Scientist: The binder, an antibody Fv, covers a surface made almost entirely of loops on a plant glutathione peroxidase.

The target sequence is MASHSNQPQSIHEFTVKDAKGNDVNLSTYKGKVLLIVNVASQCGLTNSNYTELTQLYEKYKNQGLEILAFPCNQFGSQEPGTNEEIQEFVCTRFKAEYPVFDKVEVNGDNAAPIYKYMKSVKGGLFGDNIKWNFSKFLVNKEGEVVDRYAPTTSPLSIEKDIKKLLEKA

The starting design is VH: EVQLVESGGGLVQPGGSLRLSCAASGFDIKGYYMHWVRQAPGKGLEWVASIYPYDGDTSYADSVKGRFTISADTSKNTAYLQMNSLRAEDTAVYYCARWIPPGFDYWGQGTLVTVSS VL: DIQMTQSPSSLSASVGDRVTITCRASQSIDDELAWYQQKPGKAPKLLIYSASKLQSGVPSRFSGSRSGTDFTLTISSLQPEDFATYYCQQDYSDPMTFGQGTKVEIK

Here is the predicted structure of the unmutated complex.
């Protein structure tokens, strides 16, 4: 048998790149509820999703919600810009104060390790692969992926599930 | 400017094989889910198969599993439907369609497949 | 599989009439429903997406709505060019499924 499984047990075991290429260890998010979203600037879903993500963040950030946005160009080539252009777009247009990370792939052999993990934990009901821009994963305070939502599920419709997780000790 | 053009339809005997092509222009199929949807004469629409050409992820309707294979060649910007062990009930116009959430935004004009003795 | 049941299967109406077509899903599909128009000899055309949002270039007389698992396509004032068959379709889960179709005939 090959060595022990390298399957992580928690989101907190991952390191990702921020928009400037610096490492961010996700263990810094222990105790927070996370909404993890692959995003794009040039999608028909862009305006509604970013507007509602910002509304959720403003409402719950001081109660322990964090939104982790990962730009991805795999669906319709709708995120072609540089990390700097993406940051400027989301900050000026939508006043996004939650983290927007380095651009990643979410499907295929070169998918970011965090996406390979999340899909492996919550792939059944909505298929294994990410289907489009603005797919969402919900992560509890312990770093467990507890739900997955389709691109067309609005961020505000997830609010009840977020509140439930935030209210747990 | 987005166009999908199906080809390869025709008359075939039961048990025979046929390969349909869907040539795309105006966009790169690699970034989109591509589908085949068929319509028997005088009947409604039936989804047949899908592929995401980026990684080859495929899905099939139960009625065609094991007999049909969807594939794509991104260098030719073309999707394919290999149809084996054809039956009379496979007689239909076969449409190629591009899917984005929330639906099929572009369709080809269709290619007729007739399975008859 | 999620079954989509349309009613009526056909209808006849006069120009200017308000026409309503219903689609029922066999389980919850949230708003993940689309409506298509198909004219004879042509490919389907997307009219409504996400249950109620109008596709670009589609006349405003078309609208969609949802109540639970019941979805409605409304044509507020029927025009001669609206003679067609209409299909609903869910993309909530695999396999994608279509309703049986509603044929609209203009008198």
């Amino acid at each position: 048998m090959a060595s022990h499984s390298n399957q992580p047990q928690s989101i907190h075991e991952f390191t990702v790149k921020d928009a400037k290429g610096n490492d961010v260890n996700l263990s810094t998010y222990k105790g927070k509820v996370l909404l993890i979203v692959n995003v794009a600037s040039q999608c028909g879903l862009t305006n509604s999703n970013y507007t509602e993500l910002t509304q959720l963040y403003e409402k719950y950030k001081n109660q322990g919600l964090e939104i982790l946005a990962f730009p991805c160009n795999q669906f319709g080539s709708q995120e072609p810009g540089t990390n700097e252009e993406i940051q400027e777009f989301v900050c000026t247009r939508f006043k996004a104060e939650y983290p927007v990370f380095d651009k990643v792939e979410v499907n295929g052999d070169n998918a970011a390790p965090i996406y390979k993990y999340m899909k492996s934990v919550k792939g059944g009901l909505f298929g294994d692969n990410i289907k489009w821009n603005f797919s969402k994963f919900l992560v509890n305070k312990e770093g467990e992926v507890v739900d997955r939502y389709a691109p067309t599920t609005s961020p505000l419709s997830i609010e009840k599930d977020i509140k439930k997780l935030l209210e747990k000790a | 400017e987005v166009q999908l053009v199906e080809s390869g339809g025709g008359l075939v005997q039961p048990g025979g094989s046929l390969r349909l092509s869907c040539a795309a222009s105006g966009f790169d199929i690699k970034g989109y889910y591509m589908h085949w949807v068929r319509q028997a004469p005088g009947k409604g629409l039936e989804w047949v198969a899908s592929i995401y050409p980026y990684d080859g992820d495929t899905s099939y309707a139960d009625s065609v599993k094991g007999r049909f294979t969807i594939s794509a060649d991104t260098s030719k910007n073309t999707a394919y439907l290999q149809m084996n062990s054809l039956r009379a009930e496979d007689t239909a116009v076969y449409y190629c369609a591009r899917w984005i959430p929330p639906g099929f935004d572009y369709w080809g004009q269709g290619t007729l497949v007739t399975v008859s003795s | 599989d999620i079954q989509m049941t349309q009613s009526p299967s056909s209808l006849s109406a006069s120009v200017g009439d308000r026409v309503t077509i219903t689609c029922r899903a066999s389980q919850s599909i949230d708003d993940e429903l689309a409506w298509y128009q198909q004219k004879p000899g042509k490919a389907p055309k997307l009219l409504i997406y996400s249950a109620s949002k109008l596709q670009s270039g589609v006349p405003s007389r078309f609208s969609g709505s949802r109540s639970g698992t019941d979805f409605t396509l409304t044509i507020s004032s029927l025009q001669p060019e609206d003679f067609a068959t209409y299909y609903c379709q869910q993309d909530y889960s695999d396999p994608m499924t279509f309703g049986q179709g509603t044929k609209v005939e203009i008198k």

Colleague: Numbering is sequential along each chain, and residues without a VH or VL label are the target's. All structures and effects here are computed, with no experimental confirmation.

Scientist: Take VH W99F, VH P101I and VL S50R together. VH W99 grazes K131, VH P101 rests on W132 and P151, and VL S50 brushes T152. Tell me whether predicted affinity rises or falls.

Colleague: It falls. No reliable pose emerges, and the blame can't be assigned to one substitution.

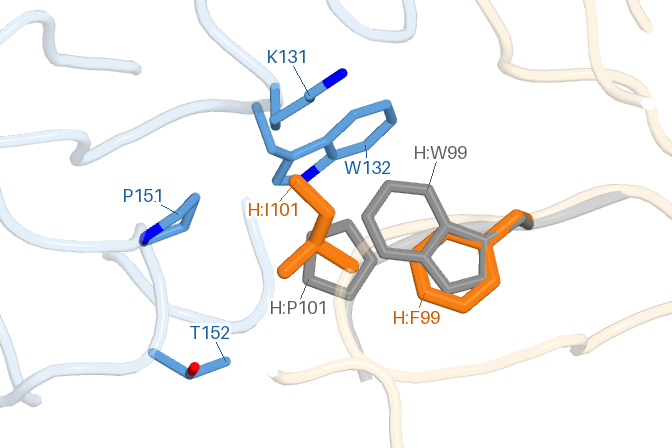
VH P101I and VH W99F are overlaid on the parent's pose near K131, W132 and P151, with old side chains gray, new ones orange and target residues blue. Each close-up shows one of several predicted models, with close polar atoms joined by dashes; the description keeps to bonds found in a majority of the models.

Scientist: VH I100 lies against W132. Is VH I100E tolerated?

Colleague: No, predicted affinity drops, and the pose is uncertain. In these surroundings, a charge may be a poor trade for hydrophobic contact.

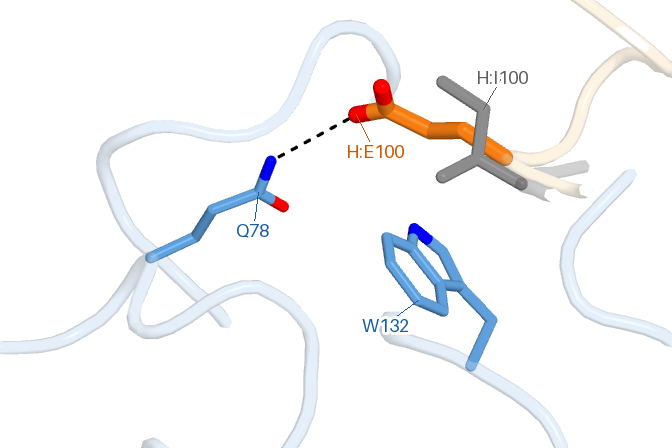
VH I100E is shown with Q78 and W132.

Scientist: VH Y33 packs against K131, VH W99 skims it, and VL Y92 has no lasting contact. How would VH Y33E, VH W99F and VL Y92D together change the interaction?

Colleague: They are predicted to weaken it, leaving no dependable pose. Losing aromatic surface around K131 may contribute.

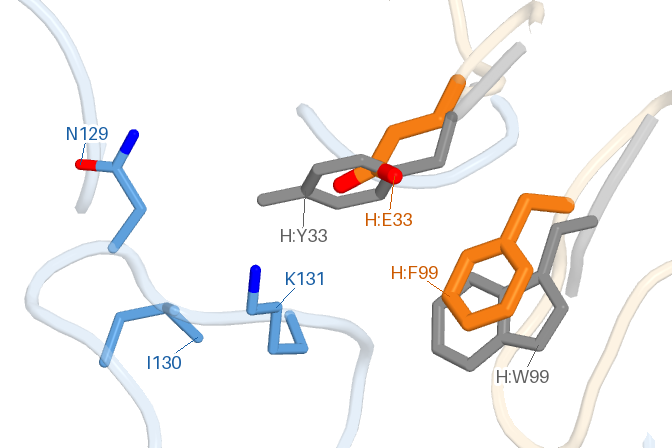
VH Y33E and VH W99F appear with N129, I130 and K131.

Scientist: Would VH P101W, replacing the proline against W132 and P151, bind less well than the parent sequence?

Colleague: Yes, less well in the model. Its placement is unclear, but tryptophan may be too bulky here.

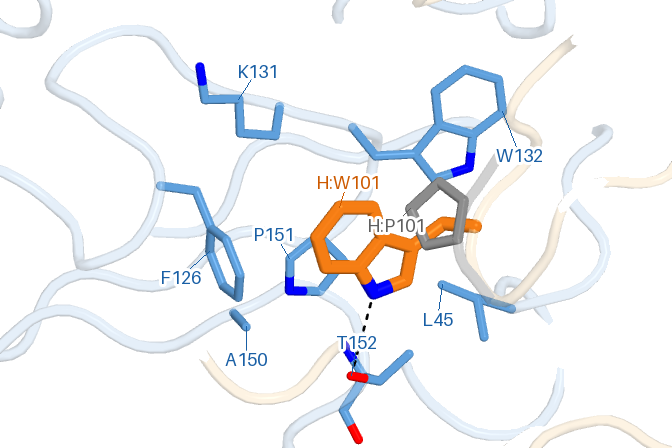
VH P101W is shown with L45, W132 and P151.

Scientist: VH Y33 touches K131, VH Y52 hydrogen bonds to the Q74 backbone and leans on F75, and VH I100 meets W132. Is combining VH Y33F, VH Y52N and VH I100P likely to be harmful?

Colleague: Yes, harm is predicted, with no settled pose. Three contacting side chains change at once, so the cause stays open.

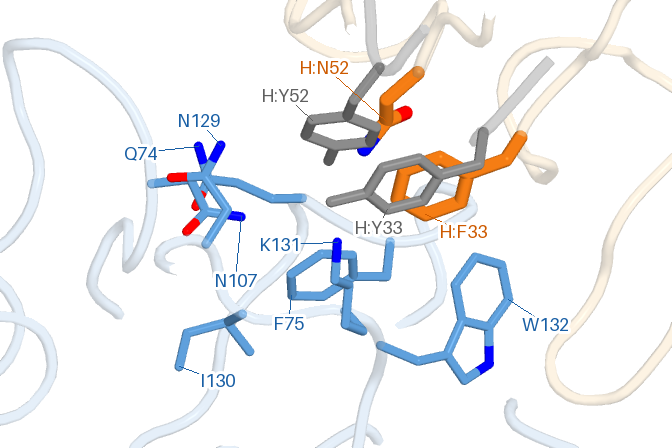
VH Y33F and VH Y52N appear with Q74, F75 and K131.

Scientist: Does VH P101K, at that proline beside W132 and P151, lose affinity?

Colleague: Yes, it is expected to. The pose is unresolved, though a long, charged side chain plausibly suits these nonpolar rings poorly.

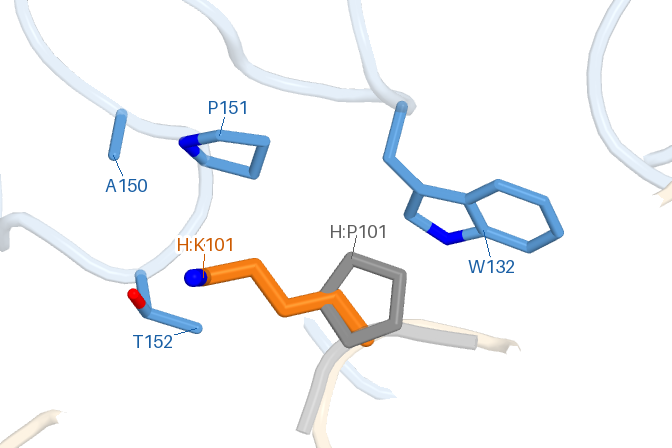
VH P101K is overlaid on the parent's pose near W132 and P151.

Scientist: VL D30 makes no consistent target contact. Does VL D30T gain or lose affinity?

Colleague: It gains predicted affinity and becomes the parent sequence. Threonine makes no consistent contact either, so the contacts don't explain the gain.

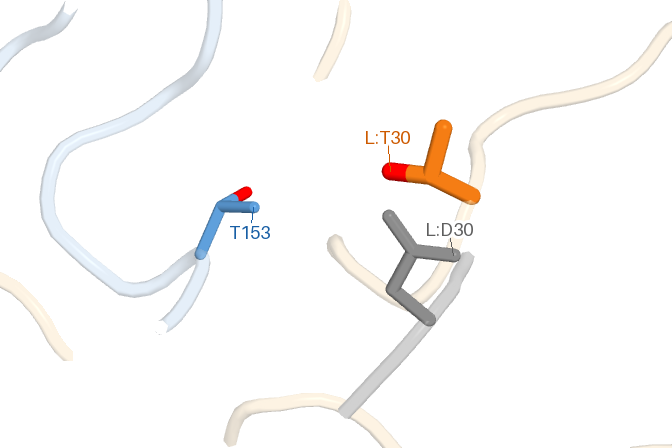
VL D30T is shown with T153.

Scientist: Is VH P101V tolerated, again replacing the proline on W132 and P151?

Colleague: No, predicted affinity falls sharply, without a trustworthy pose. Valine is small and nonpolar, so perhaps this version of the loop depends on proline's rigidity.

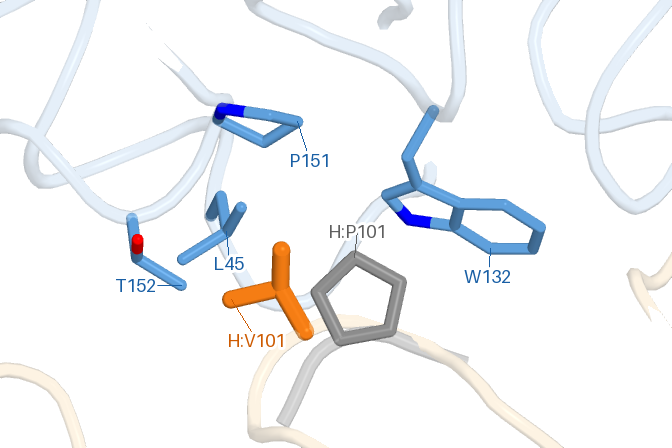
VH P101V appears with L45, W132 and P151.

Scientist: VH D57 hydrogen bonds to N129. How would VH D57Y change the interaction?

Colleague: The model has it strengthening greatly, and it is carried forward. The tyrosine packs against F126 and N129, while VH D55 supplies a hydrogen bond to N129. The ring probably adds buried surface while its neighbor meets the polar need.

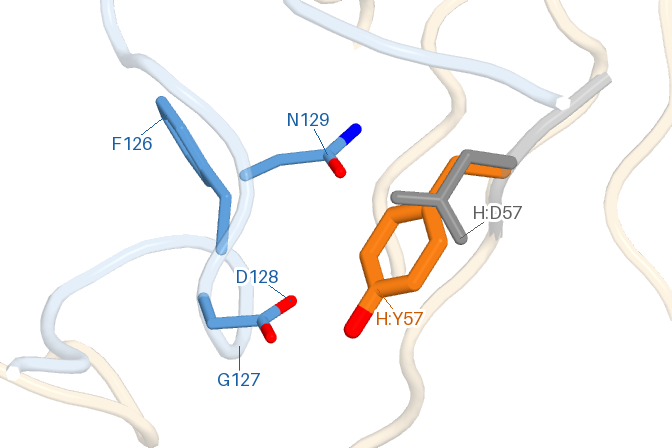
VH D57Y is shown with F126 and N129.

Scientist: VH Y54 contacts Q74 and hydrogen bonds to E105, VH Y57 covers F126 and N129, and VL S93 just reaches L125. Would a variant with VH Y54T, VH Y57R and VL S93D bind less well?

Colleague: Yes, far less well by prediction, and it finds no convincing pose. Removing two packing rings from CDR-H2 is a plausible cause, though neither is isolated.

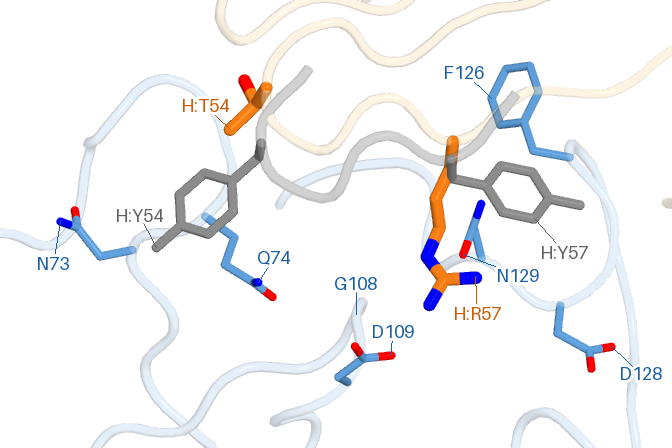
VH Y57R and VH Y54T appear with Q74, F126 and N129.

Scientist: VH I100 and VH P101 both touch W132, the proline also meets P151, and VL P95 has no regular contact. Is combining VH I100E, VH P101V and VL P95V likely to be harmful?

Colleague: No, a large benefit is predicted, and all three enter the parent sequence. VH E100 hydrogen bonds to Q78 while still packing on W132, and VH V101 nestles against L45 and W132. VH W99 shifts from K131 to W132, VL M96 leaves F126, and VL V95 has no regular contact.

Both VH substitutions did worse singly in earlier parents. They may reshape CDR-H3 together, or depend on VL V95 or the changes already adopted.

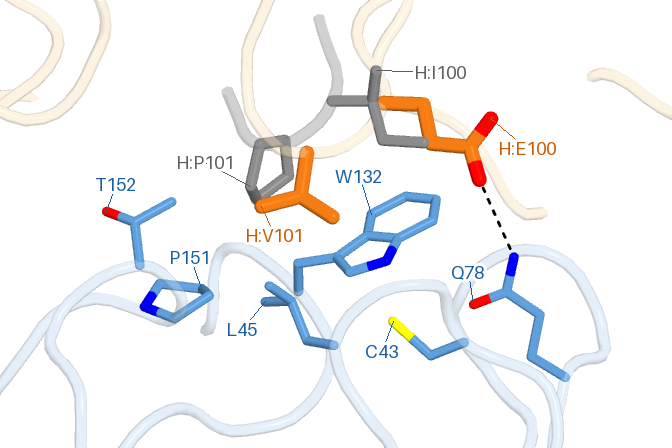
VH P101V and VH I100E are shown with L45, Q78 and W132.

Scientist: VH Y52 packs against Q74 and F75 and hydrogen bonds to the Q74 backbone. Does VH Y52A lose affinity?

Colleague: Yes, the computed loss is large. Alanine holds no steady contact, VH Y54 loses E105, and VH Y33 loses its hydrogen bond to N129. New packing by VH Y33 on F126 and W132, and by VH W99 on K131, doesn't compensate. The tyrosine seems to both grip the target and position its neighbors.

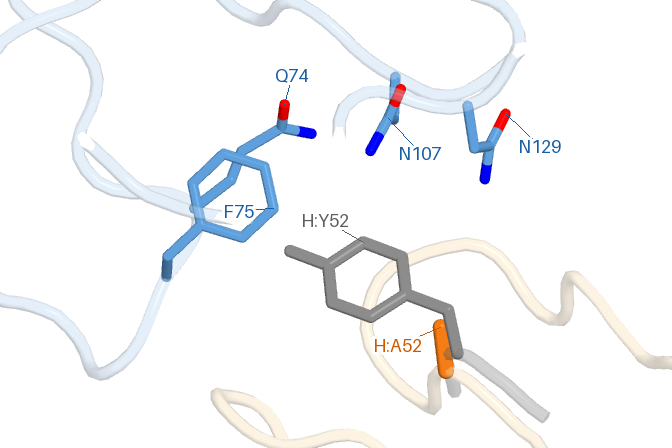
VH Y52A appears with Q74, F75 and N129.

Scientist: VH Y32 lies on G76 and W132, VH Y52 holds Q74 and F75, and VH E100 engages Q78 and W132. Tell me whether VH Y32M, VH Y52T and VH E100L together gain or lose affinity.

Colleague: They lose heavily in the prediction, with no clear pose. Removing VH Y52 might suffice, judging from the alanine variant.

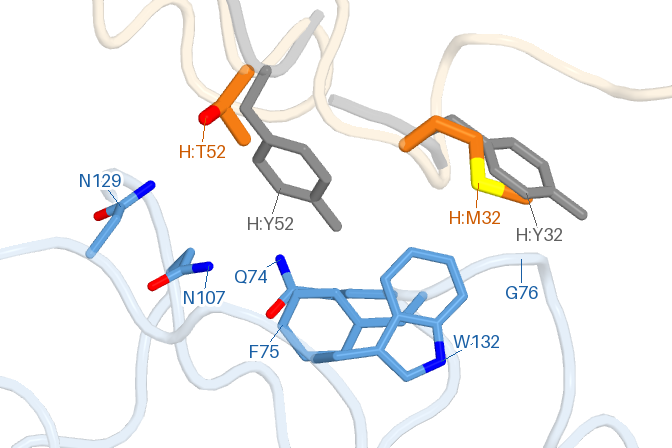
VH Y52T and VH Y32M are overlaid on the parent's pose near Q74, F75, G76 and W132.

Scientist: VH Y52 grips Q74 and F75, VH W99 contacts W132, and VL E32 forms a salt bridge with K131 and touches A150. Are VH Y52N, VH W99F and VL E32F tolerated together?

Colleague: No, expected affinity drops steeply and the pose is doubtful. The tyrosine is gone again and phenylalanine cannot form the salt bridge, so either could matter.

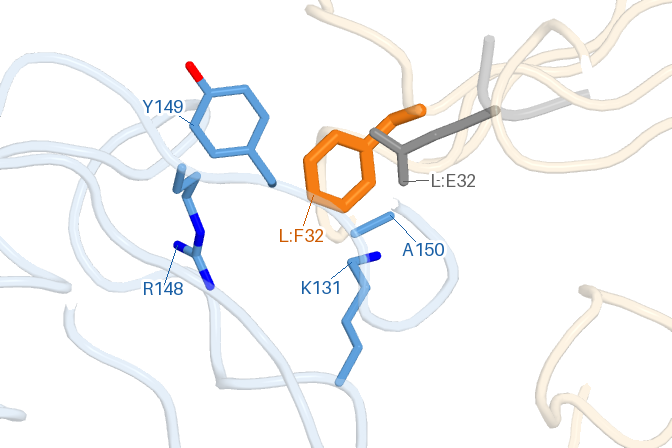
VL E32F is shown with K131 and A150.

Scientist: Which design comes out best overall?

Colleague: The one carrying VH D57Y, VH I100E, VH P101V, VL D30T and VL P95V. It is predicted to bind far better than the start, with a confidently modelled interface.

Its sequence is VH: EVQLVESGGGLVQPGGSLRLSCAASGFDIKGYYMHWVRQAPGKGLEWVASIYPYDGYTSYADSVKGRFTISADTSKNTAYLQMNSLRAEDTAVYYCARWEVPGFDYWGQGTLVTVSS VL: DIQMTQSPSSLSASVGDRVTITCRASQSITDELAWYQQKPGKAPKLLIYSASKLQSGVPSRFSGSRSGTDFTLTISSLQPEDFATYYCQQDYSDVMTFGQGTKVEIK

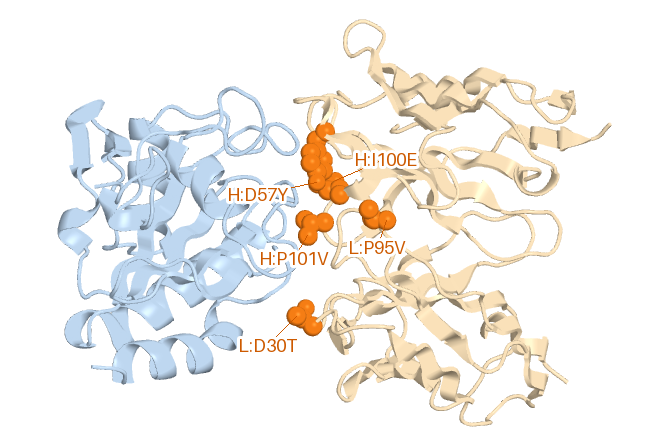
The whole final complex shows the target in pale blue, the binder in pale orange and the side chains changed from the start as orange spheres.

Scientist: What does this target want from a binder?

Colleague: The predictions favor tyrosine at VH 52 against Q74 and F75, and at VH 57 beside N129, the two best-supported choices. W132 is surrounded by VH Y32, VH W99, VH E100 and VH V101. That glutamate reaches Q78 and the compact valine reaches L45, but they are favored only in combination, alongside VL V95.

Polar partners complete the modelled interface: VH Y54 for E105, VH Y33 and VH D55 for N129, acidic VL E32 for K131, and VL S50 and VL K53 for T152. The predictions argue against shrinking VH Y52, putting tryptophan or lysine at VH 101, or assuming that a CDR-H3 substitution behaves the same alone as in company.